# Shaping a minibinder for orange carotenoid protein

The target is orange carotenoid protein from Cyanobacteriota.

Target sequence: MTYTLNAPAAVSAGLAAPVSNAIAAFKGLTTDEQLGLLWVLYDNMGRSITPAAPGAARLQFAEGLLAQVKALSHTEQLQFMRDLVNRTSTSLTRAYGVLSNNTKLAFWFQLAEEMRGGTIVPVPITYQLGAAGQAVFGQISKLDFNQQITIMRQAVVTMGVDPLA

Starting minibinder: SELSEVVRNPYARLMGIVAELLRDERLRRKYGPLGLAEPAARMLGLDPEDAEEAADIARRIIRKAAKDPELLREMERYRREYRRYRRRR

Computed backbone of the complex, before any changes:
Amino acid sequence: MTYTLNAPAAVSAGLAAPVSNAIAAFKGLTTDEQLGLLWVLYDNMGRSITPAAPGAARLQFAEGLLAQVKALSHTEQLQFMRDLVNRTSTSLTRAYGVLSNNTKLAFWFQLAEEMRGGTIVPVPITYQLGAAGQAVFGQISKLDFNQQITIMRQAVVTMGVDPLA
Amino acid sequence: SELSEVVRNPYARLMGIVAELLRDERLRRKYGPLGLAEPAARMLGLDPEDAEEAADIARRIIRKAAKDPELLREMERYRREYRRYRRRR
């Protein structure tokens, strides 16, 4: 089984106002609401994702980082994800921050699949977004699939701390 | 309670490799400092897709190291770990 996380190359040339507005709204959410919304969007998109995704799940830099995160307790794993969103400098957020955009996406895909399986701290199946998160979800959900992928890409590529910038 | 970071973390290992190659004056003269990025990436032994990313990261390490003493100290630590790691292989 394979999945695709391809970001459309044509969208990178410029962002339509609904997309840029949605990215700004996403970034205005609290840390935990951003993480929850990313999960909800990822899970919702899983029903629409084509099963074939060459290279998306197996990049060795992403696998190496994921292995380090999996060695943490669930409490520490959640703190790592918060540190990514908040751009707090740690050994792990720097190891993430140095990655290419495609490798950051591959890492999040792998992380989300491990969350689904429970090896990484799962989002409870009863999880519900608060009012602010629901409003942003509604804003994103009415956009087309490629626009939603673009928003998720923009959310994750700015996370972490690039020690080499 | 932790394994050596060079063992677990390709980024740390790459820093160690770059630091090792930069100490070799013959290689620096032959390739130039930035030219060492591709040999360093190959020494990780990664798939081609990862090798290009490793080379990009190695070039960024080399550029930053020229102006960041804290990075140089970290690279020297990883160089020593890499040498121990390599002896066990």

All structures here are modeled, so every effect on binding is a prediction, not a measurement.

## The target's tail and the Q68 helix

Problem: Binder I61, in helix 5, rests against L164 in the target's C-terminal tail. What does I61->K do?

Solution: By the model, this mutant is far less likely to bind, and the starting design remains the current lead. No reliable bound arrangement emerges. A charged amine is probably a poor substitute for a hydrocarbon beside leucine.

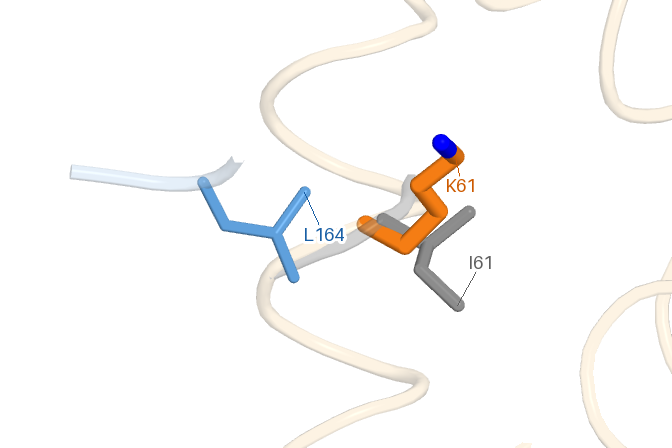
The I61->K change beside target L164, with the old side chain gray, the new one orange and the target residue blue. Each close-up shows one of several predicted models, with close polar atoms joined by dashes; only those that persist from model to model count as bonds in the text.

Problem: Binder R8, in helix 1, lies against target Q68. How does the shorter, neutral side chain of R8->N fare?

Solution: The calculation rates it about the same, so the current lead stays. N8 only grazes target G64 and Q68, which suggests that the arginine's contact contributes little.

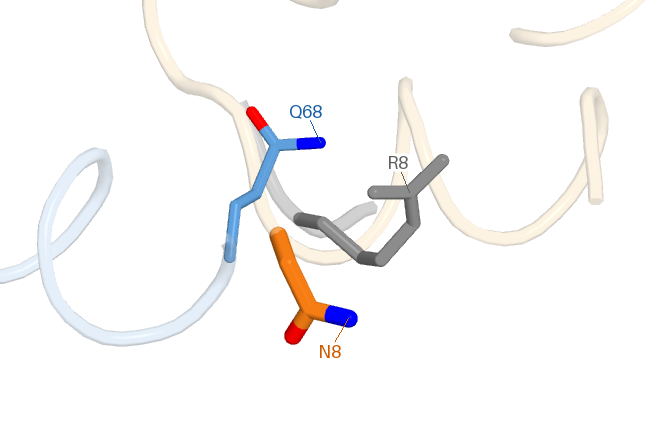
R8->N, shown with target Q68.

Problem: R8->K keeps a long, positive side chain where the binder's arginine meets target Q68. Does that make a difference?

Solution: Predicted binding is essentially unchanged, and R8 is retained. Lysine lies against Q68 much as arginine does. Since asparagine does about as well, neither length nor charge seems important here.

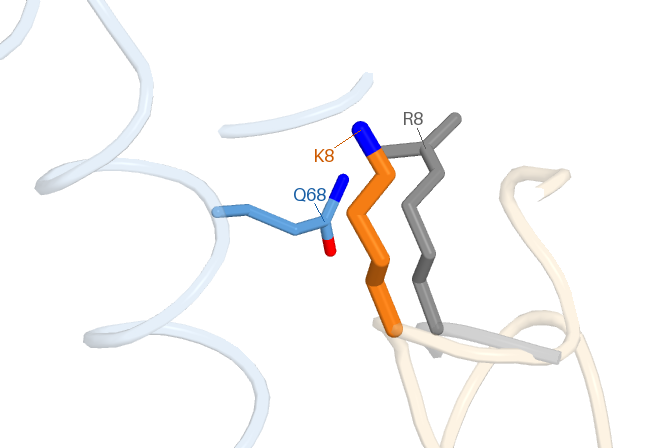
R8->K next to target Q68.

Problem: N9, in a binder loop, just brushes target Q68 and A95. What follows from N9->Y?

Solution: The mutant is favored by the calculation and becomes the current lead. Y9 settles against target Q68 and L92. Its broad ring probably covers surface that the small amide cannot reach.

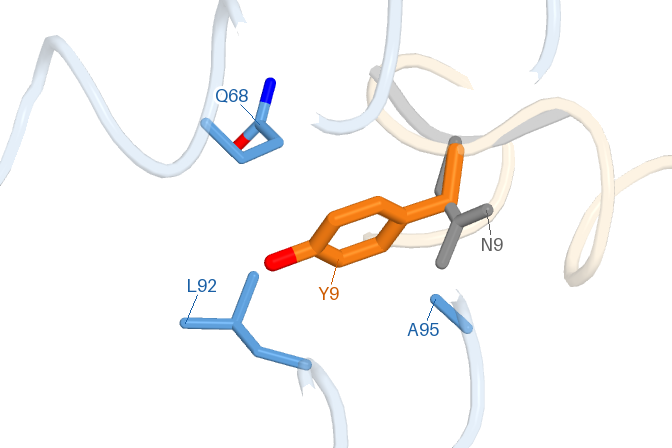
N9->Y among target Q68, L92 and A95.

## Polar contacts along binder helix 5

Problem: Binder R60 forms a salt bridge with target D162, hydrogen bonds to the backbone of target L164 and leans on that leucine. What happens with R60->V?

Solution: The calculation strongly disfavors it, and R60 stays. The model cannot place the mutant with confidence. Valine has no charge or side-chain hydrogen bond donor, so it presumably gives up both polar links to the tail.

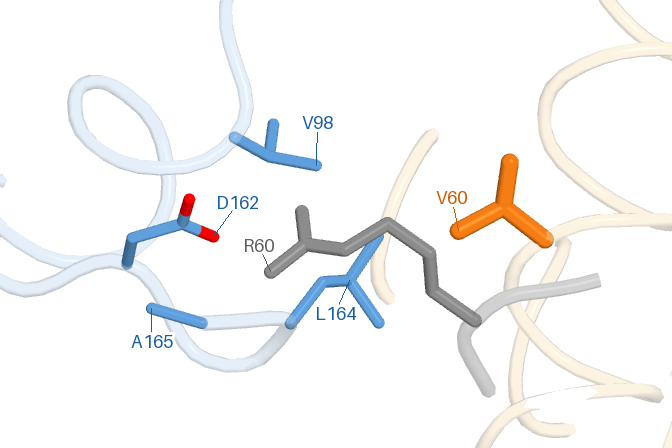
R60->V with target V98, D162, L164 and A165.

Problem: Binder E53 hydrogen bonds to target S100, including its backbone, and to target T103. How does E53->H compare?

Solution: This mutant is less likely to bind, by the model, and is set aside. H53 touches target L59 instead, while binder Y11 and L44 gain contact with target F61. The added packing apparently does not repay the loss of the carboxylate's hydrogen bonds.

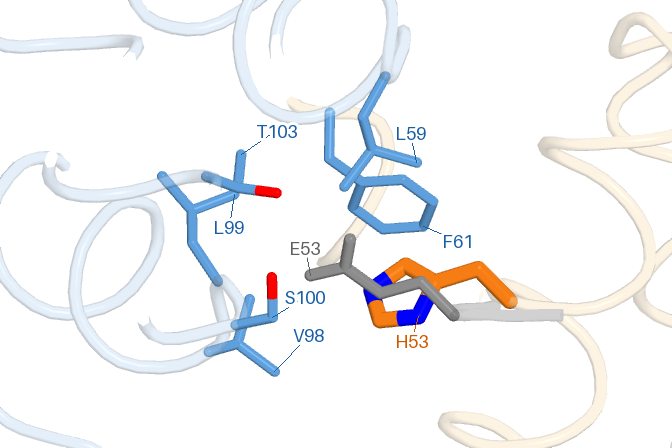
E53->H amid target residues including L59, F61, S100 and T103.

Problem: Binder K64 lies along target L164 and hydrogen bonds to the backbone of target A165. What is the effect of K64->V?

Solution: The model makes binding far less likely, so K64 is kept. Valine still touches L164, but the bond to A165 is gone. Farther away, binder R8 lets go of target Q68, and binder Y9 of target L92. Lysine's reach and amine may help seat the whole binder.

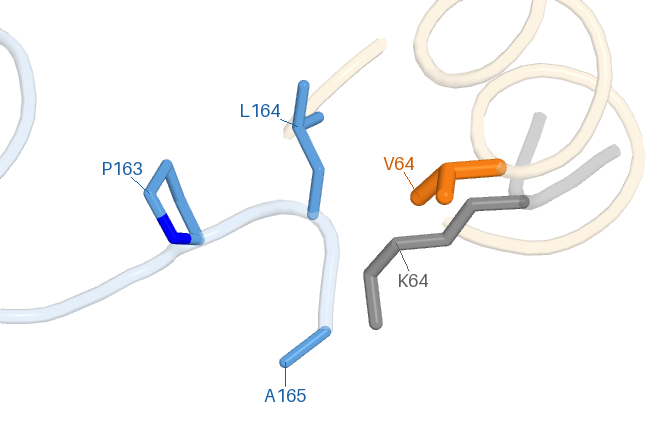
K64->V beside target P163, L164 and A165.

Problem: Leucine reaches farther than valine. Where binder R60 pairs with target D162 and holds target L164, what does R60->L bring?

Solution: It is heavily disfavored by the calculation, leaving the current lead in place. There is no trustworthy complex to inspect, but extra hydrocarbon seems no replacement for arginine's charged, hydrogen-bonding tip.

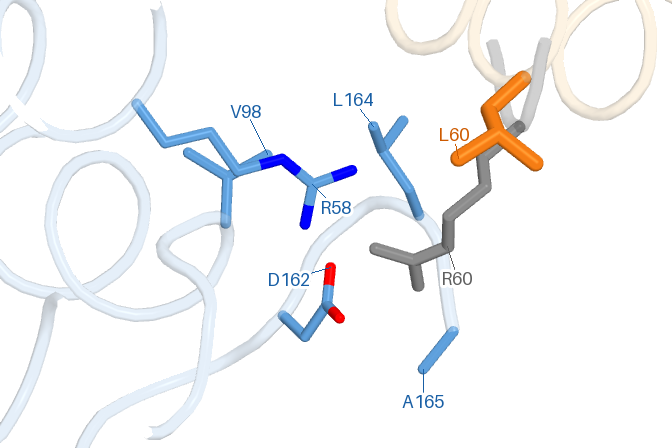
R60->L with target R58, V98, D162, L164 and A165.

Problem: Binder D50 touches target L59 and Q60 and hydrogen bonds to the Q60 backbone. Where does D50->S take the design?

Solution: By the model, the mutant is far more likely to bind, and the current lead now carries N9->Y + D50->S. S50 hydrogen bonds to the backbones of target R58 and Q60 and still rests on Q60. Binder D47 also gains contact with Q60, and binder Y9 bonds to target S91. A small, neutral hydroxyl may fit this stretch of backbone better than a carboxylate, which is costly to strip of water.

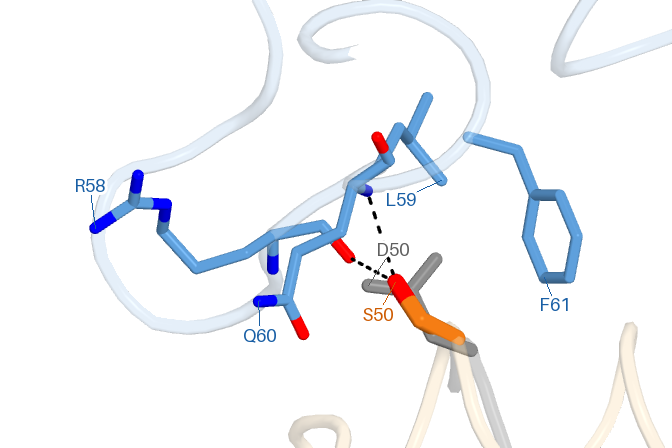
D50->S alongside target R58, L59, Q60 and F61.

Problem: R60->N puts a polar amide where the binder's arginine bonds to target D162 and the L164 backbone. How does the model respond?

Solution: It finds binding much less likely, and the change is dropped. N60 touches L164 but makes neither polar link. Binder E5 also loses its salt bridge to target R94, and binder R8 and Y9 lose hydrogen bonds to target Q68 and S91, respectively. Polarity without arginine's length and charge appears insufficient.

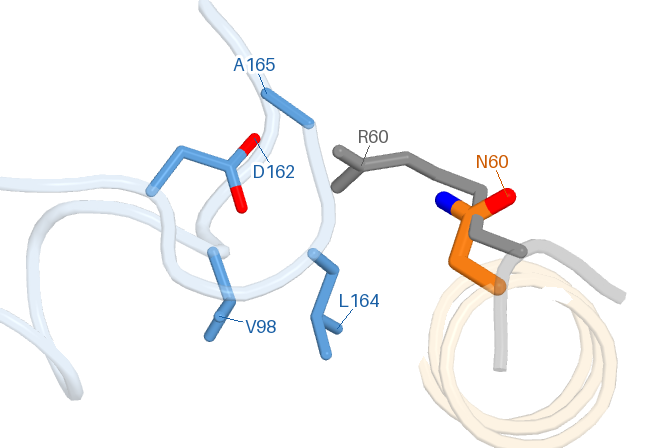
R60->N near target V98, D162, L164 and A165.

## Around target L164, Q60 and Q68

Problem: Binder I61 meets target L164 with a branched hydrocarbon. What comes of putting a ring there with I61->H?

Solution: The mutant is strongly disfavored by the calculation and is not kept. H61 still touches L164, and binder Y11 gains contact with target F61, but binder E5 and R8 lose their links to target R94 and Q68. Taken with lysine, this suggests that polar groups suit the position poorly.

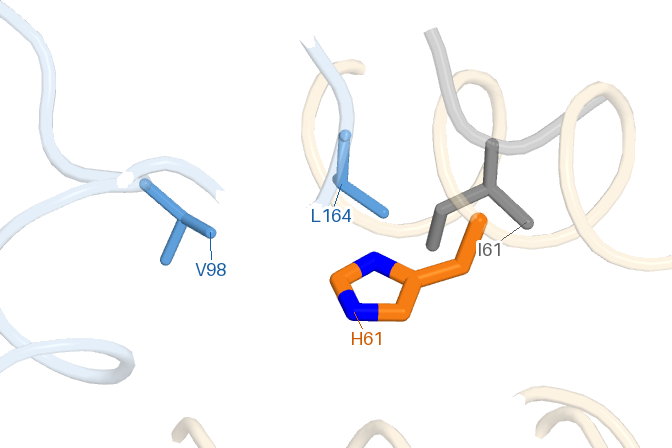
I61->H with target V98 and L164.

Problem: D47, in a binder loop, touches target Q60 and hydrogen bonds to it through the binder's own backbone. What does D47->L do?

Solution: Binding becomes far less likely in the model, so D47 stays. The mutant's position on the target is too uncertain for contacts to explain why. Perhaps the loop needs a polar or compact side chain to hold its shape.

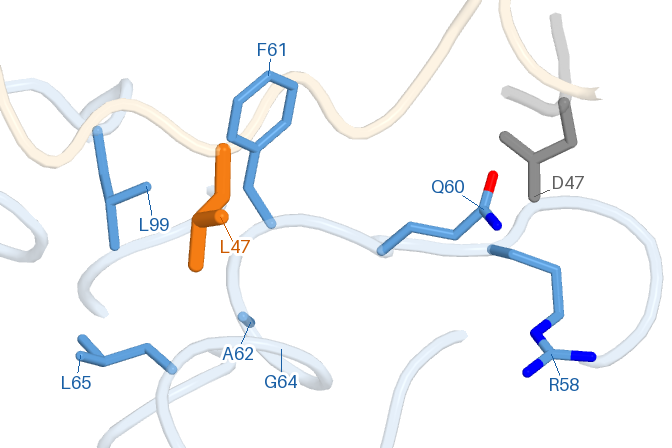
The D47->L mutant laid onto the earlier design's pose, with target residues including R58, Q60 and F61.

Problem: I61->M offers an unbranched side chain where the binder's isoleucine contacts target L164. How does it compare?

Solution: The calculation favors it, and M61 joins Y9 and S50 in the current lead. Methionine keeps the L164 contact. Elsewhere, binder Y9 reaches target A67, binder P10 reaches target G64, and binder E74 replaces E5 as the partner of target R94, while binder R8 leaves target Q68. A flexible, nonpolar chain may let the binder settle differently while still suiting the leucine.

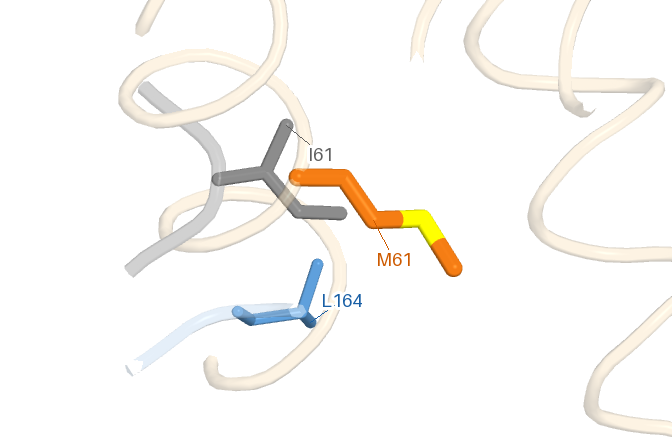
I61->M beside target L164.

Problem: Binder Y9 now lies against target A67 and Q68. What happens with the smaller ring of Y9->H?

Solution: The mutant is less likely to bind, by the model, and tyrosine remains. H9 touches Q68 and hydrogen bonds to it, but no longer rests on A67. Surface coverage seems to matter more here than an added hydrogen bond, consistent with tyrosine's advantage over asparagine.

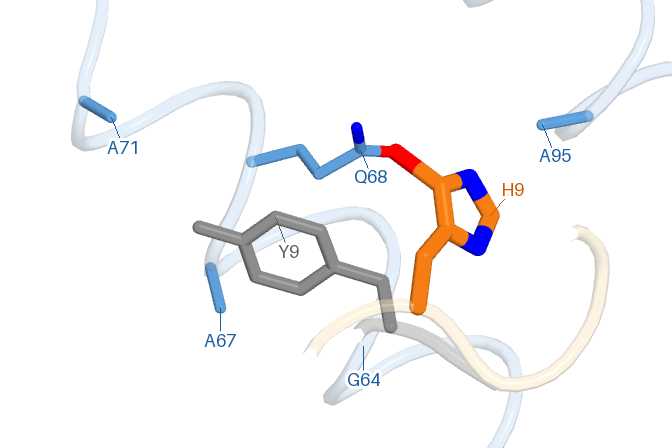
Y9->H among target G64, A67, Q68, A71 and A95.

Problem: Binder L71, in helix 6, also presses on target L164. L71->I keeps the size and moves the branch point. What is the result?

Solution: This change is disfavored by the calculation, so L71 is retained. I71 only skims target P163 and L164. Binder R8 regains target Q68 and binder Y9 bonds to target S91, but the contacts with target A67, G64 and R94 that arrived with M61 disappear. Leucine's shape probably reaches the tail more effectively.

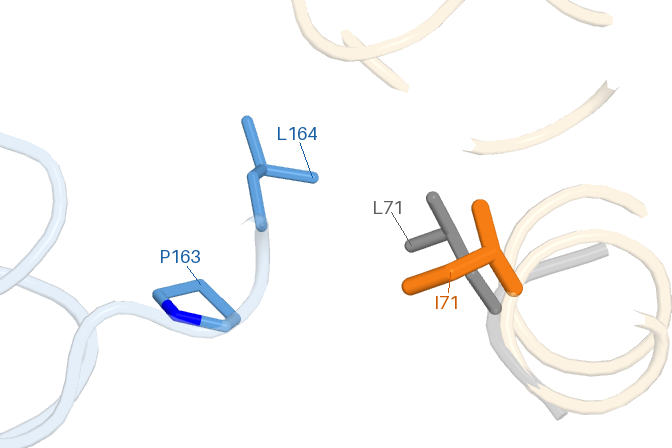
L71->I near target P163 and L164, with the old binder laid onto the new pose.

Problem: Binder D47 rests on target Q60 and offers it a backbone hydrogen bond. How does D47->S fare?

Solution: The model sees little difference, and the current lead stands. S47 keeps the backbone bond and trades packing on Q60 for another hydrogen bond to it, while binder E49 loses contact with target L59. The negative charge appears dispensable, although the leucine result argues for a small, polar residue.

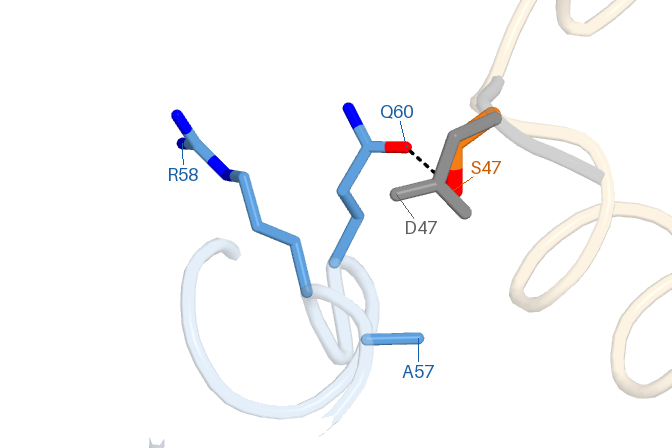
D47->S with target A57, R58 and Q60.

## Target F61 and the tail

Problem: Binder A54, in helix 5, sets its methyl group against target F61. What does the aromatic side chain of A54->W do there?

Solution: By the model, this mutant is much less likely to bind, and alanine stays. W54 still touches F61, but the surrounding contacts shift. Binder S50, Y9 and Y11 pick up target F61, L92 and P163, respectively, while binder P10, L46 and Y9 lose target F61, Q60 and A67. The bulky ring probably disturbs an already close fit.

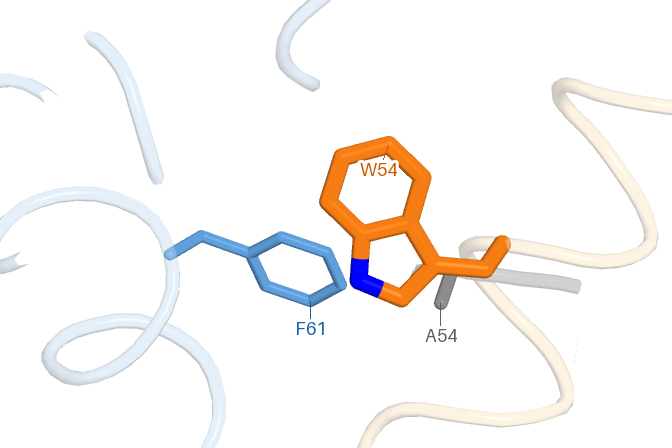
A54->W next to target F61.

Problem: R60->I places a branched hydrocarbon where the binder's arginine engages target D162 and L164. What does the calculation make of it?

Solution: It strongly disfavors the mutant, and R60 is kept. I60 lies against target V98 and P163, with neither of arginine's polar links. Binder I57 gains target V98 and binder E70 pairs with target R94, but binder M61 and K64 lose L164, and binder P10 loses target G64. Arginine seems to hold the tail where its neighbors can reach it.

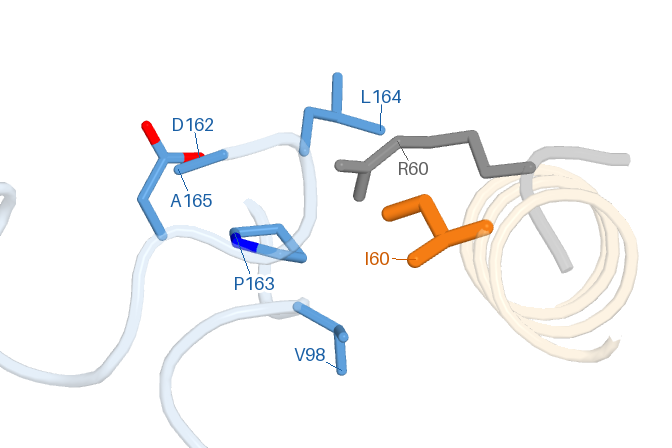
R60->I with target V98, D162, P163, L164 and A165.

## What this target wants from a binder

The best design overall carries N9->Y + D50->S + I61->M. By the model, it is far more likely to bind than the starting design, and its interface is predicted with confidence.

Final sequence: SELSEVVRYPYARLMGIVAELLRDERLRRKYGPLGLAEPAARMLGLDPESAEEAADIARRMIRKAAKDPELLREMERYRREYRRYRRRR

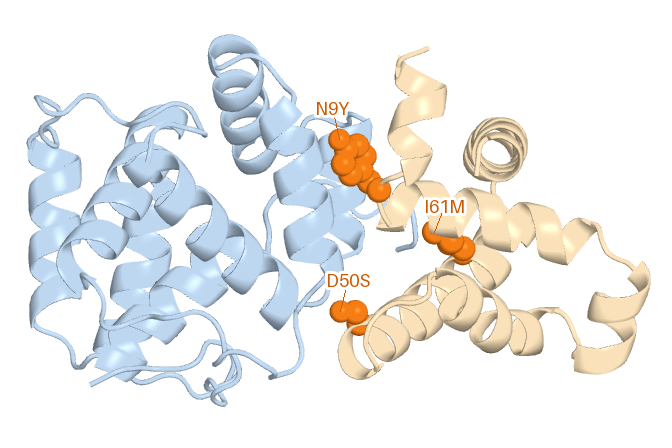
The whole final complex, with the target pale blue, the binder pale orange and the side chains that differ from the start as orange spheres.

At the target's tail, the predictions favor long, positive side chains working beside nonpolar ones. Binder R60 links to target D162 and the L164 backbone, and binder K64 reaches the backbone of target A165. Every replacement tried at either position is strongly disfavored. Against L164 itself, methionine is preferred at binder position 61 and leucine at 71.

Around target F61, the favored design keeps a small A54 among the binder's nonpolar P10, L44, L46 and I57, though those four are untested. The nearby polar contacts are best served by serine at binder position 50, facing the target's Q60 backbone, and glutamate at 53, facing target S100 and T103. Aspartate and serine do about equally well at 47. On the target's Q68 helix, the predictions favor tyrosine's broad ring at binder position 9, while position 8 tolerates both alternatives tried.

The predictions argue against shortening and neutralizing binder R60 or K64, putting polar groups at 61, leucine at 47 or a bulky ring at 54. They favor keeping the polar anchors intact and refining size and shape around them.